Binding the strands and loops of a Rhizobium head decoration protein

A surface made of β-strands and loops poses a mixed chemical problem. Its nonpolar side chains offer something to bury, but they lie among charges and backbone groups that give up water at a cost unless a partner replaces it. The site considered here belongs to a head decoration protein from Rhizobium, and the binder is a helical miniprotein of 67 residues. Every structure and every change in binding comes from computation, with none measured in the laboratory.

Target sequence: MAEFVGAHVEMGIAVKAGGSELFHPIWSETIALGGTTTQEAAGAPTLKDITVAGTLVFRVRAQSAGPIFVAKGKTPDATKAVSTAPASARAHLLASEKRDFPAAVGDKITIVSAA

Starting binder: SNYIPGDPYSPEEVAEMERHAEAIAEEHPEAREILEAARRSGNIGEYRAALIILRIAYLRREAERNQ

Predicted complex (target, then binder):
Amino acid sequence: MAEFVGAHVEMGIAVKAGGSELFHPIWSETIALGGTTTQEAAGAPTLKDITVAGTLVFRVRAQSAGPIFVAKGKTPDATKAVSTAPASARAHLLASEKRDFPAAVGDKITIVSAA
Amino acid sequence: SNYIPGDPYSPEEVAEMERHAEAIAEEHPEAREILEAARRSGNIGEYRAALIILRIAYLRREAERNQ
């Protein structure tokens, strides 16, 4: 693994194919502790006539060095122990944990150390 | 060029996705509308998302044709 610190973030689309749901990444970005992704969740169209639709997803992998808090939103804030808004609601990821979050168009991911 | 950070697709794969998107757009007015809107958006991530959706539609159509 090249030298990433903090978390690796992928943004993409989860789409059903047969009996399983496959994740199709659009972009990825490694961010440091205290950092926020520079890229935003991209919108995806729905094809109604052919019934093709996907779910927008952030896939976040925490560094191995220690746990992190993750927040998402247009101006996300992972520093609040008690949330005052949706963008300050944070998730706790263990070291090396990978977790998927629903994404809304325009959302970014921010992280801080949880150690 | 279609620059996306951490792009999982080669230029050759993107070109194939574009060909598949054009093929499905020729058959379905909704797909044509989606492709043209994505081209006009100026947002490379939205364009790539549209190509992914249209490629899936194309592949499903091809799978159905091979029944």
């Amino acid at each position: 693994m090249a030298e990433f610190v903090g978390a690796h973030v992928e943004m993409g689309i989860a789409v059903k194919a047969g009996g399983s749901e496959l994740f199709h990444p659009i972009w990825s970005e490694t961010i440091a502790l205290g950092g926020t992704t520079t890229q935003e969740a991209a919108g995806a169209p729905t094809l109604k006539d052919i019934t093709v639709a996907g779910t927008l997803v952030f896939r976040v992998r925490a560094q191995s060095a220690g746990p992190i808090f993750v927040a998402k939103g247009k101006t996300p804030d992972a520093t609040k122990a008690v949330s005052t808004a949706p963008a300050s609601a944070r998730a706790h990821l263990l070291a090396s944990e990978k977790r998927d979050f629903p994404a809304a168009v325009g959302d970014k991911i921010t992280i801080v150390s949880a150690a | 060029s279609n620059y996306i950070p951490g792009d999982p697709y080669s230029p050759e794969e993107v070109a194939e996705m574009e060909r598949h998107a054009e093929a499905i757009a020729e058959e379905h007015p909704e797909a044509r509308e989606i492709l043209e809107a994505a081209r006009r958006s100026g947002n490379i991530g939205e364009y790539r998302a549209a190509l992914i959706i249209l490629r899936i539609a194309y592949l499903r159509r091809e799978a159905e044709r091979n029944q």

At the outset, the binder's N-terminal loop lies against Pro25, Trp27 and Gln39 of the target. Its second and third helices cover a largely nonpolar surface that includes the target's Ile13, Ile26, Pro45, Leu47 and Ile50. Each variant is made from the current lead, initially this design, and compared with it.

The first substitution is Ala57Tyr, in the binder's third helix, where the alanine rests on target Ile50. The variant ranks lower and is set aside. No reliable bound arrangement emerges, perhaps because a space that suits a methyl group cannot take an aromatic ring.

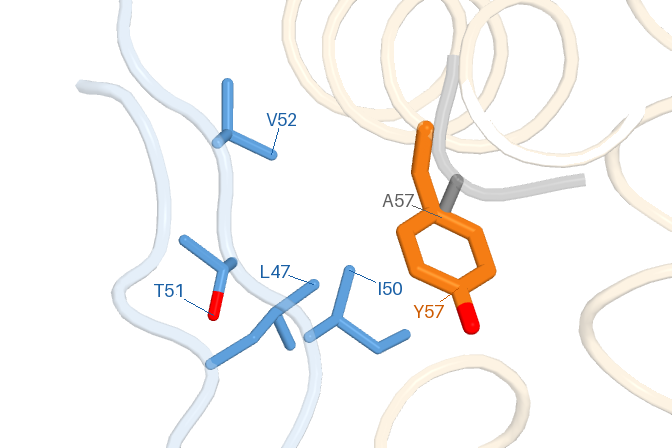
Ala57Tyr near target Leu47, Ile50 and Val52, with the old side chain gray, the new one orange and target residues blue. These views use one predicted model apiece and draw its polar contacts as dashes; the description keeps to bonds found in a majority of the models.

Ile4Gly and Gly45Tyr come together. In the binder's loop, Ile4 lies on target Trp27, while Gly45, in the third helix, only grazes target Ile26 and Ala42. Predicted affinity increases, and this variant becomes the current lead. Tyr45 packs against the target's Ile26, Trp27 and Gln39. Gly4 sits lightly along target Ser28 to Thr30, and its neighbors Tyr3 and Pro5 gain contacts on that strand. The ring may fill a vacancy while glycine lets the loop settle, but their contributions cannot be separated here.

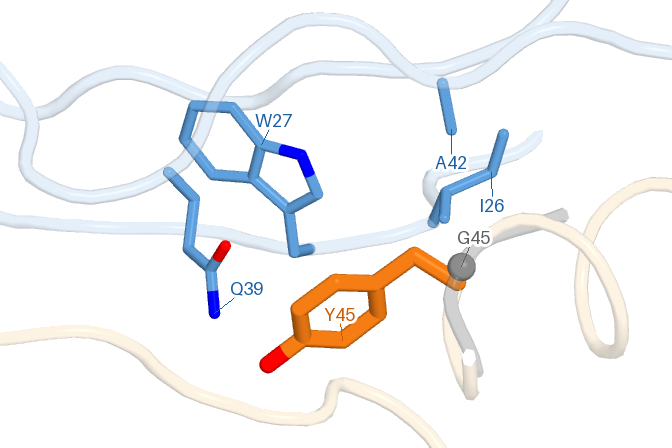
Gly45Tyr with target Ile26, Trp27, Gln39 and Ala42.

Arg48Leu replaces a third-helix arginine that just brushes target Ile26. The variant is predicted to bind far worse and has no dependable pose, so arginine stays. So light a contact does not explain the loss.

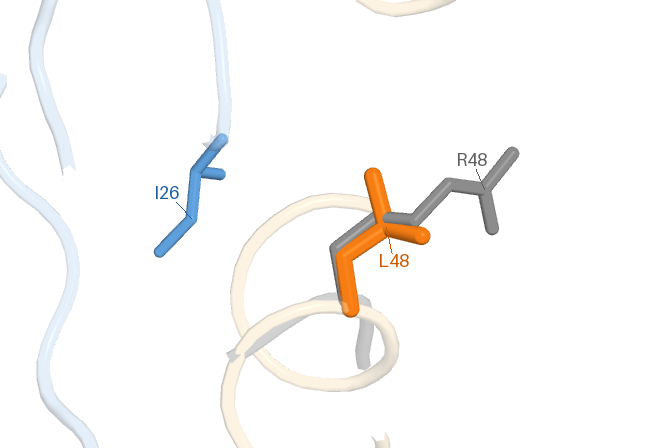
Arg48Leu beside target Ile26.

Arg55Glu reverses a charge on the same helix, at a residue with no persistent target contact. By the model, this variant is much less likely to bind, and it is dropped. Its placement is uncertain, and an effect on the binder's own charge balance is only a guess.

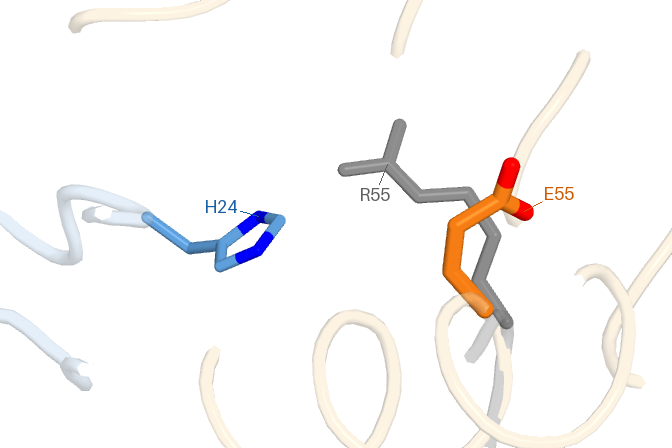
Arg55Glu with target His24.

His28Asp alters the loop between the first two helices, where histidine packs against target Ile50. The variant ranks higher and takes over as the current lead. Aspartate keeps that contact, and binder Arg61 also reaches Ile50, while binder Ile53 and Leu54 lose their packing on target Leu47. The new carboxylate lies near the like charge of target Asp49, so the contacts offer no clear reason for the gain.

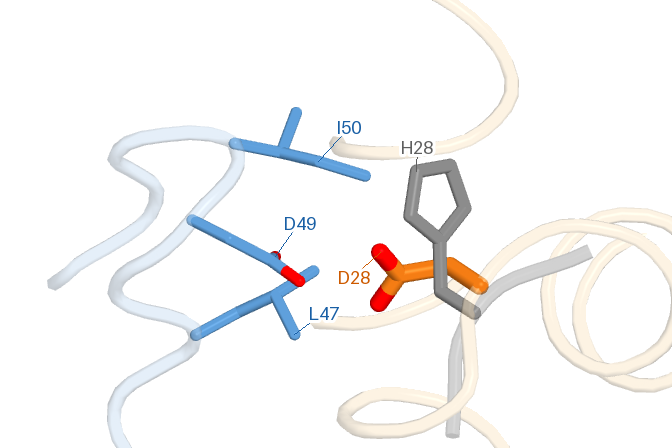
His28Asp near target Leu47, Asp49 and Ile50.

Ile44Ala trims a third-helix residue that has no steady contact with the target. The result is expected to be a much stronger binder and is carried forward. Alanine makes no steady contact either, but binder Asp7 gains a hydrogen bond involving backbone with target Ser28, and binder Pro8 now packs on target Trp27 and Ser28. Binder Ile24 and Asp28 leave target Ile50, and Asp28 is no longer close to target Asp49. Removing bulk may let the loop and helices seat differently.

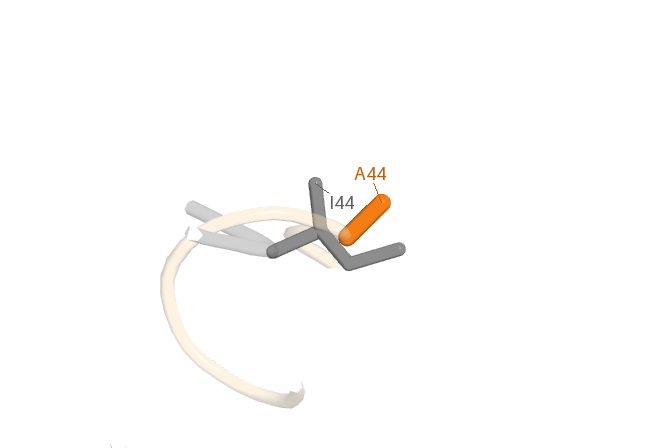
Ile44Ala, with no target residue near enough to be drawn.

Glu30Lys is paired with Leu54Val. Glu30, in the second helix, packs on target Leu47, which Leu54 only skims from the third. Predicted affinity decreases sharply, and neither is kept. The variant finds no convincing pose. Lysine could be repelled by target Lys48, and β-branched valine could weaken the helix, but either might be responsible.

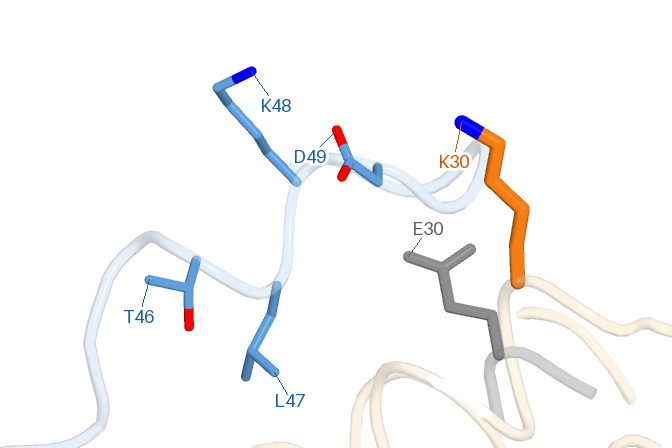
Glu30Lys near target Leu47, Lys48 and Asp49.

The next variant combines Ile34Val and Ala57Leu. Ile34, in the second helix, covers target Pro45 and Leu47, and Ala57 now makes only glancing contact with target Leu47 and Ile50. The pair ranks far lower and is discarded. Val34 keeps the same partners and Leu57 packs on Leu47, but binder Arg60 loses target Ile50 and the bond from binder Asp7 to target Ser28 disappears. Crowding at position 57 would agree with the earlier tyrosine result, although the smaller valine may also contribute.

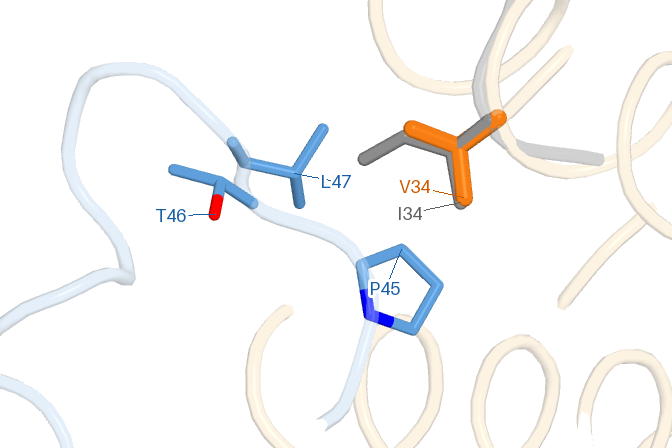
Ile34Val with target Pro45, Thr46 and Leu47.

Gly6Ser adds a side chain to a loop residue whose backbone is hydrogen-bonded to that of target Ser28. Predicted affinity is essentially unchanged, and the current lead keeps its glycine. Serine preserves the backbone pairing and bonds further to Ser28, while binder Asp7 loses its bond to that residue. One polar interaction seems to be traded for another.

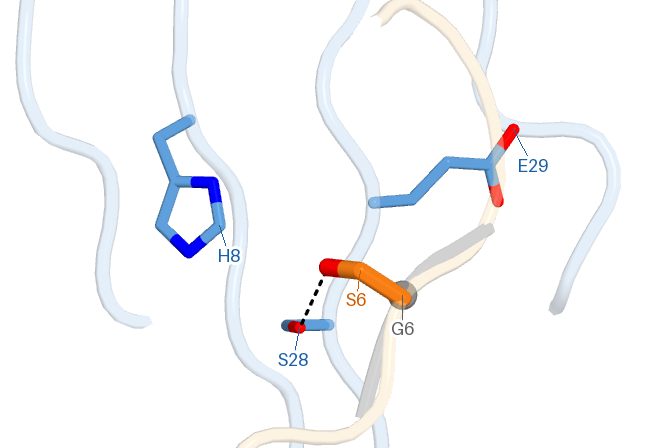
Gly6Ser near target His8, Ser28 and Glu29.

Pro8Glu replaces the loop proline that nestles against target Pro25, Trp27 and Ser28. This variant is predicted to bind much worse and is not retained. No trustworthy complex is obtained. Glutamate lacks the ring that probably both restrains the loop and fits this patch.

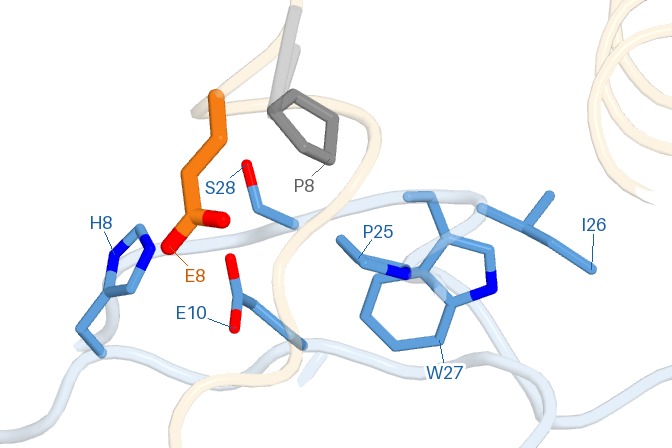
Pro8Glu, laid onto the earlier design's pose, near target Glu10, Pro25, Trp27 and Ser28.

Glu30Asp and Ile52Tyr shorten the side chain on target Leu47 and enlarge a third-helix residue that packs on target Ile26. The combination ranks far below the current lead, which stands. With no reliable pose to inspect, lost reach at position 30 and crowding at 52 both remain possible causes.

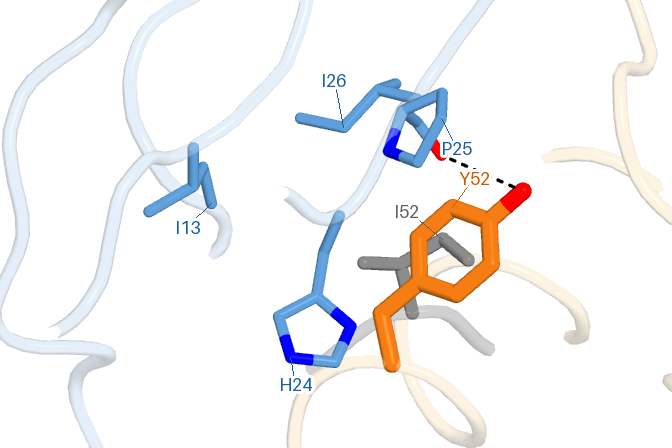
Ile52Tyr among target Ile13, His24, Pro25 and Ile26.

Tyr3Lys changes a loop residue that lies across target Thr30, Ile31 and Ala32 and hydrogen-bonds to the backbone of target Val5. Modelled affinity falls steeply, so tyrosine stays. Lysine merely grazes Thr30 and Ala32, and the bond from binder Asp7 to target Ser28 is lost. A flexible, charged chain apparently cannot replace a flat ring tipped with a hydroxyl.

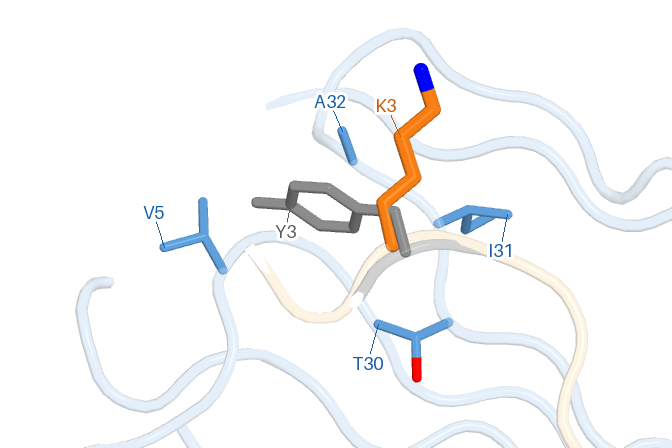
Tyr3Lys with target Val5, Thr30, Ile31 and Ala32.

Tyr45Gln replaces a ring that by now packs on target Met11, Ile26, Trp27 and Ala42 and hydrogen-bonds to the backbone of target Ala42 and Gly43. The variant is expected to be a far weaker binder and is left behind. Glutamine touches Trp27 and bonds to target Gln39 but gives up the other partners, and binder Ile53 and Ile56 slip off target Ile50. This suggests that the position needs nonpolar bulk as well as a polar tip.

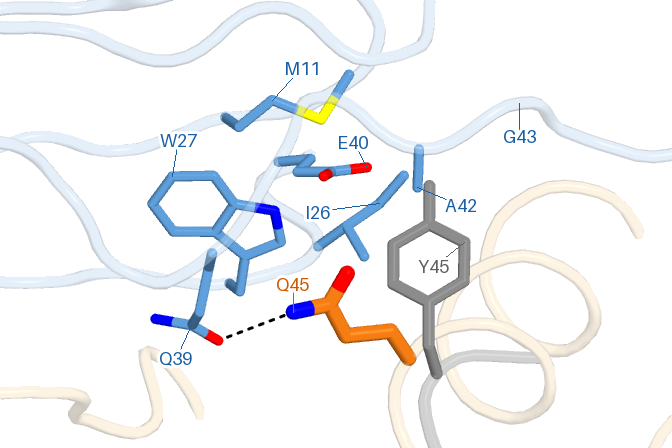
Tyr45Gln among target Met11, Ile26, Trp27, Gln39, Ala42 and Gly43.

Gly4Gln places a side chain where the binder's backbone pairs with that of target Thr30. By the model, binding becomes much less likely, and glycine is retained. The pairing survives, but binder Tyr3, Pro5 and Asp7 lose interactions with target Val5, Gln39 and Ser28, respectively. Glycine may permit a close fit or backbone shape that larger residues disturb.

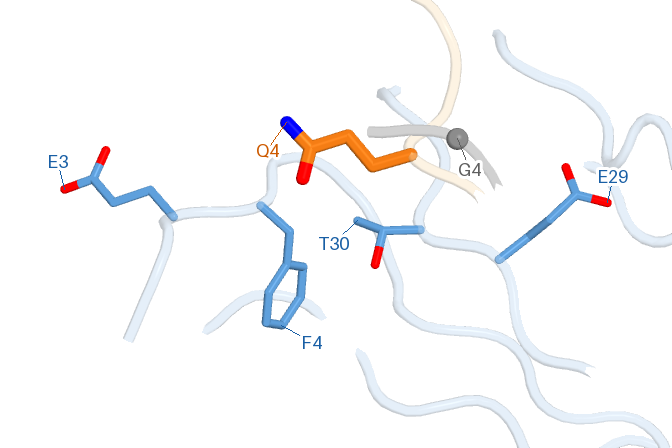
Gly4Gln near target Glu3, Phe4, Glu29 and Thr30.

Pro8Gly removes the ring that lies on target Pro25, Trp27 and Ser28. The variant ranks far lower, so proline remains. As with glutamate, no pose can be trusted. Since glycine brings neither charge nor bulk, loss of proline's packing and rigidity is the likelier explanation for both.

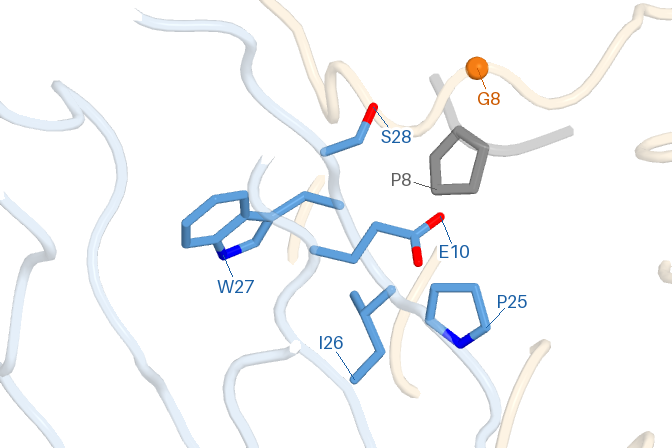
Pro8Gly, laid onto the earlier design's pose, near target Pro25, Trp27 and Ser28.

Glu30Asp is also tried with Ala31Lys, in the second helix, where Glu30 packs on target Leu47 and Ala31 scarcely reaches it. Predicted affinity decreases greatly, and both are declined. Neither new residue holds a steady contact, the binder shifts, and its Ile34 and Ala49 lose target Pro45 and Ala44, respectively. Every variant lacking Glu30 fares badly in the predictions, though each also carries a second substitution.

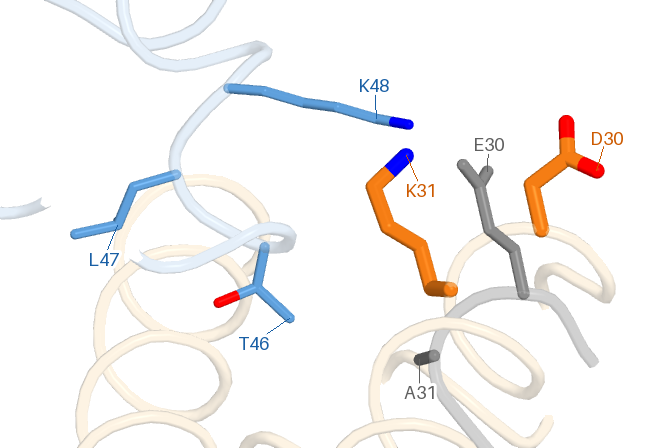
Glu30Asp and Ala31Lys near target Thr46, Leu47 and Lys48.

The best design overall carries Ile4Gly, His28Asp, Ile44Ala and Gly45Tyr. It is predicted to bind far better than the starting design, and its interface is modelled with confidence.

Final binder: SNYGPGDPYSPEEVAEMERHAEAIAEEDPEAREILEAARRSGNAYEYRAALIILRIAYLRREAERNQ

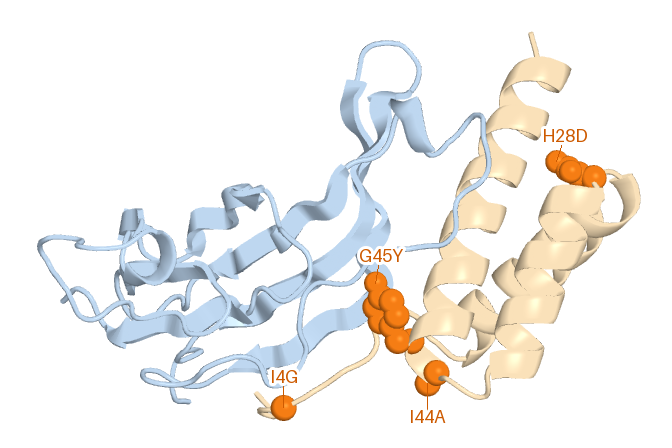
The final complex, with the target pale blue, the binder pale orange and side chains that differ from the start as orange spheres.

For this target, the predictions favor a loop that pairs backbone to backbone with the strand carrying Ser28 and Thr30. In the binder, that means glycine at position 4, glycine or serine at 6, tyrosine at 3 over target Thr30 to Ala32, and proline at 8 against target Pro25 and Trp27. They also favor tyrosine at 45, which joins packing on target Met11, Ile26 and Trp27 to backbone hydrogen bonds. Binder Ile34, Ile52, Ile53 and Ile56 supply aliphatic cover for the target's nonpolar surface, though none is tested alone.

The preferred binder has alanine at 44 and 57, aspartate at 28 and arginine at 48 and 55, with less direct support for glutamate at 30. The predictions argue against flexible replacements for the rings at 3, 8 and 45, against added bulk at 4, 44 and 57, and against assuming that a residue with little target contact is free to change.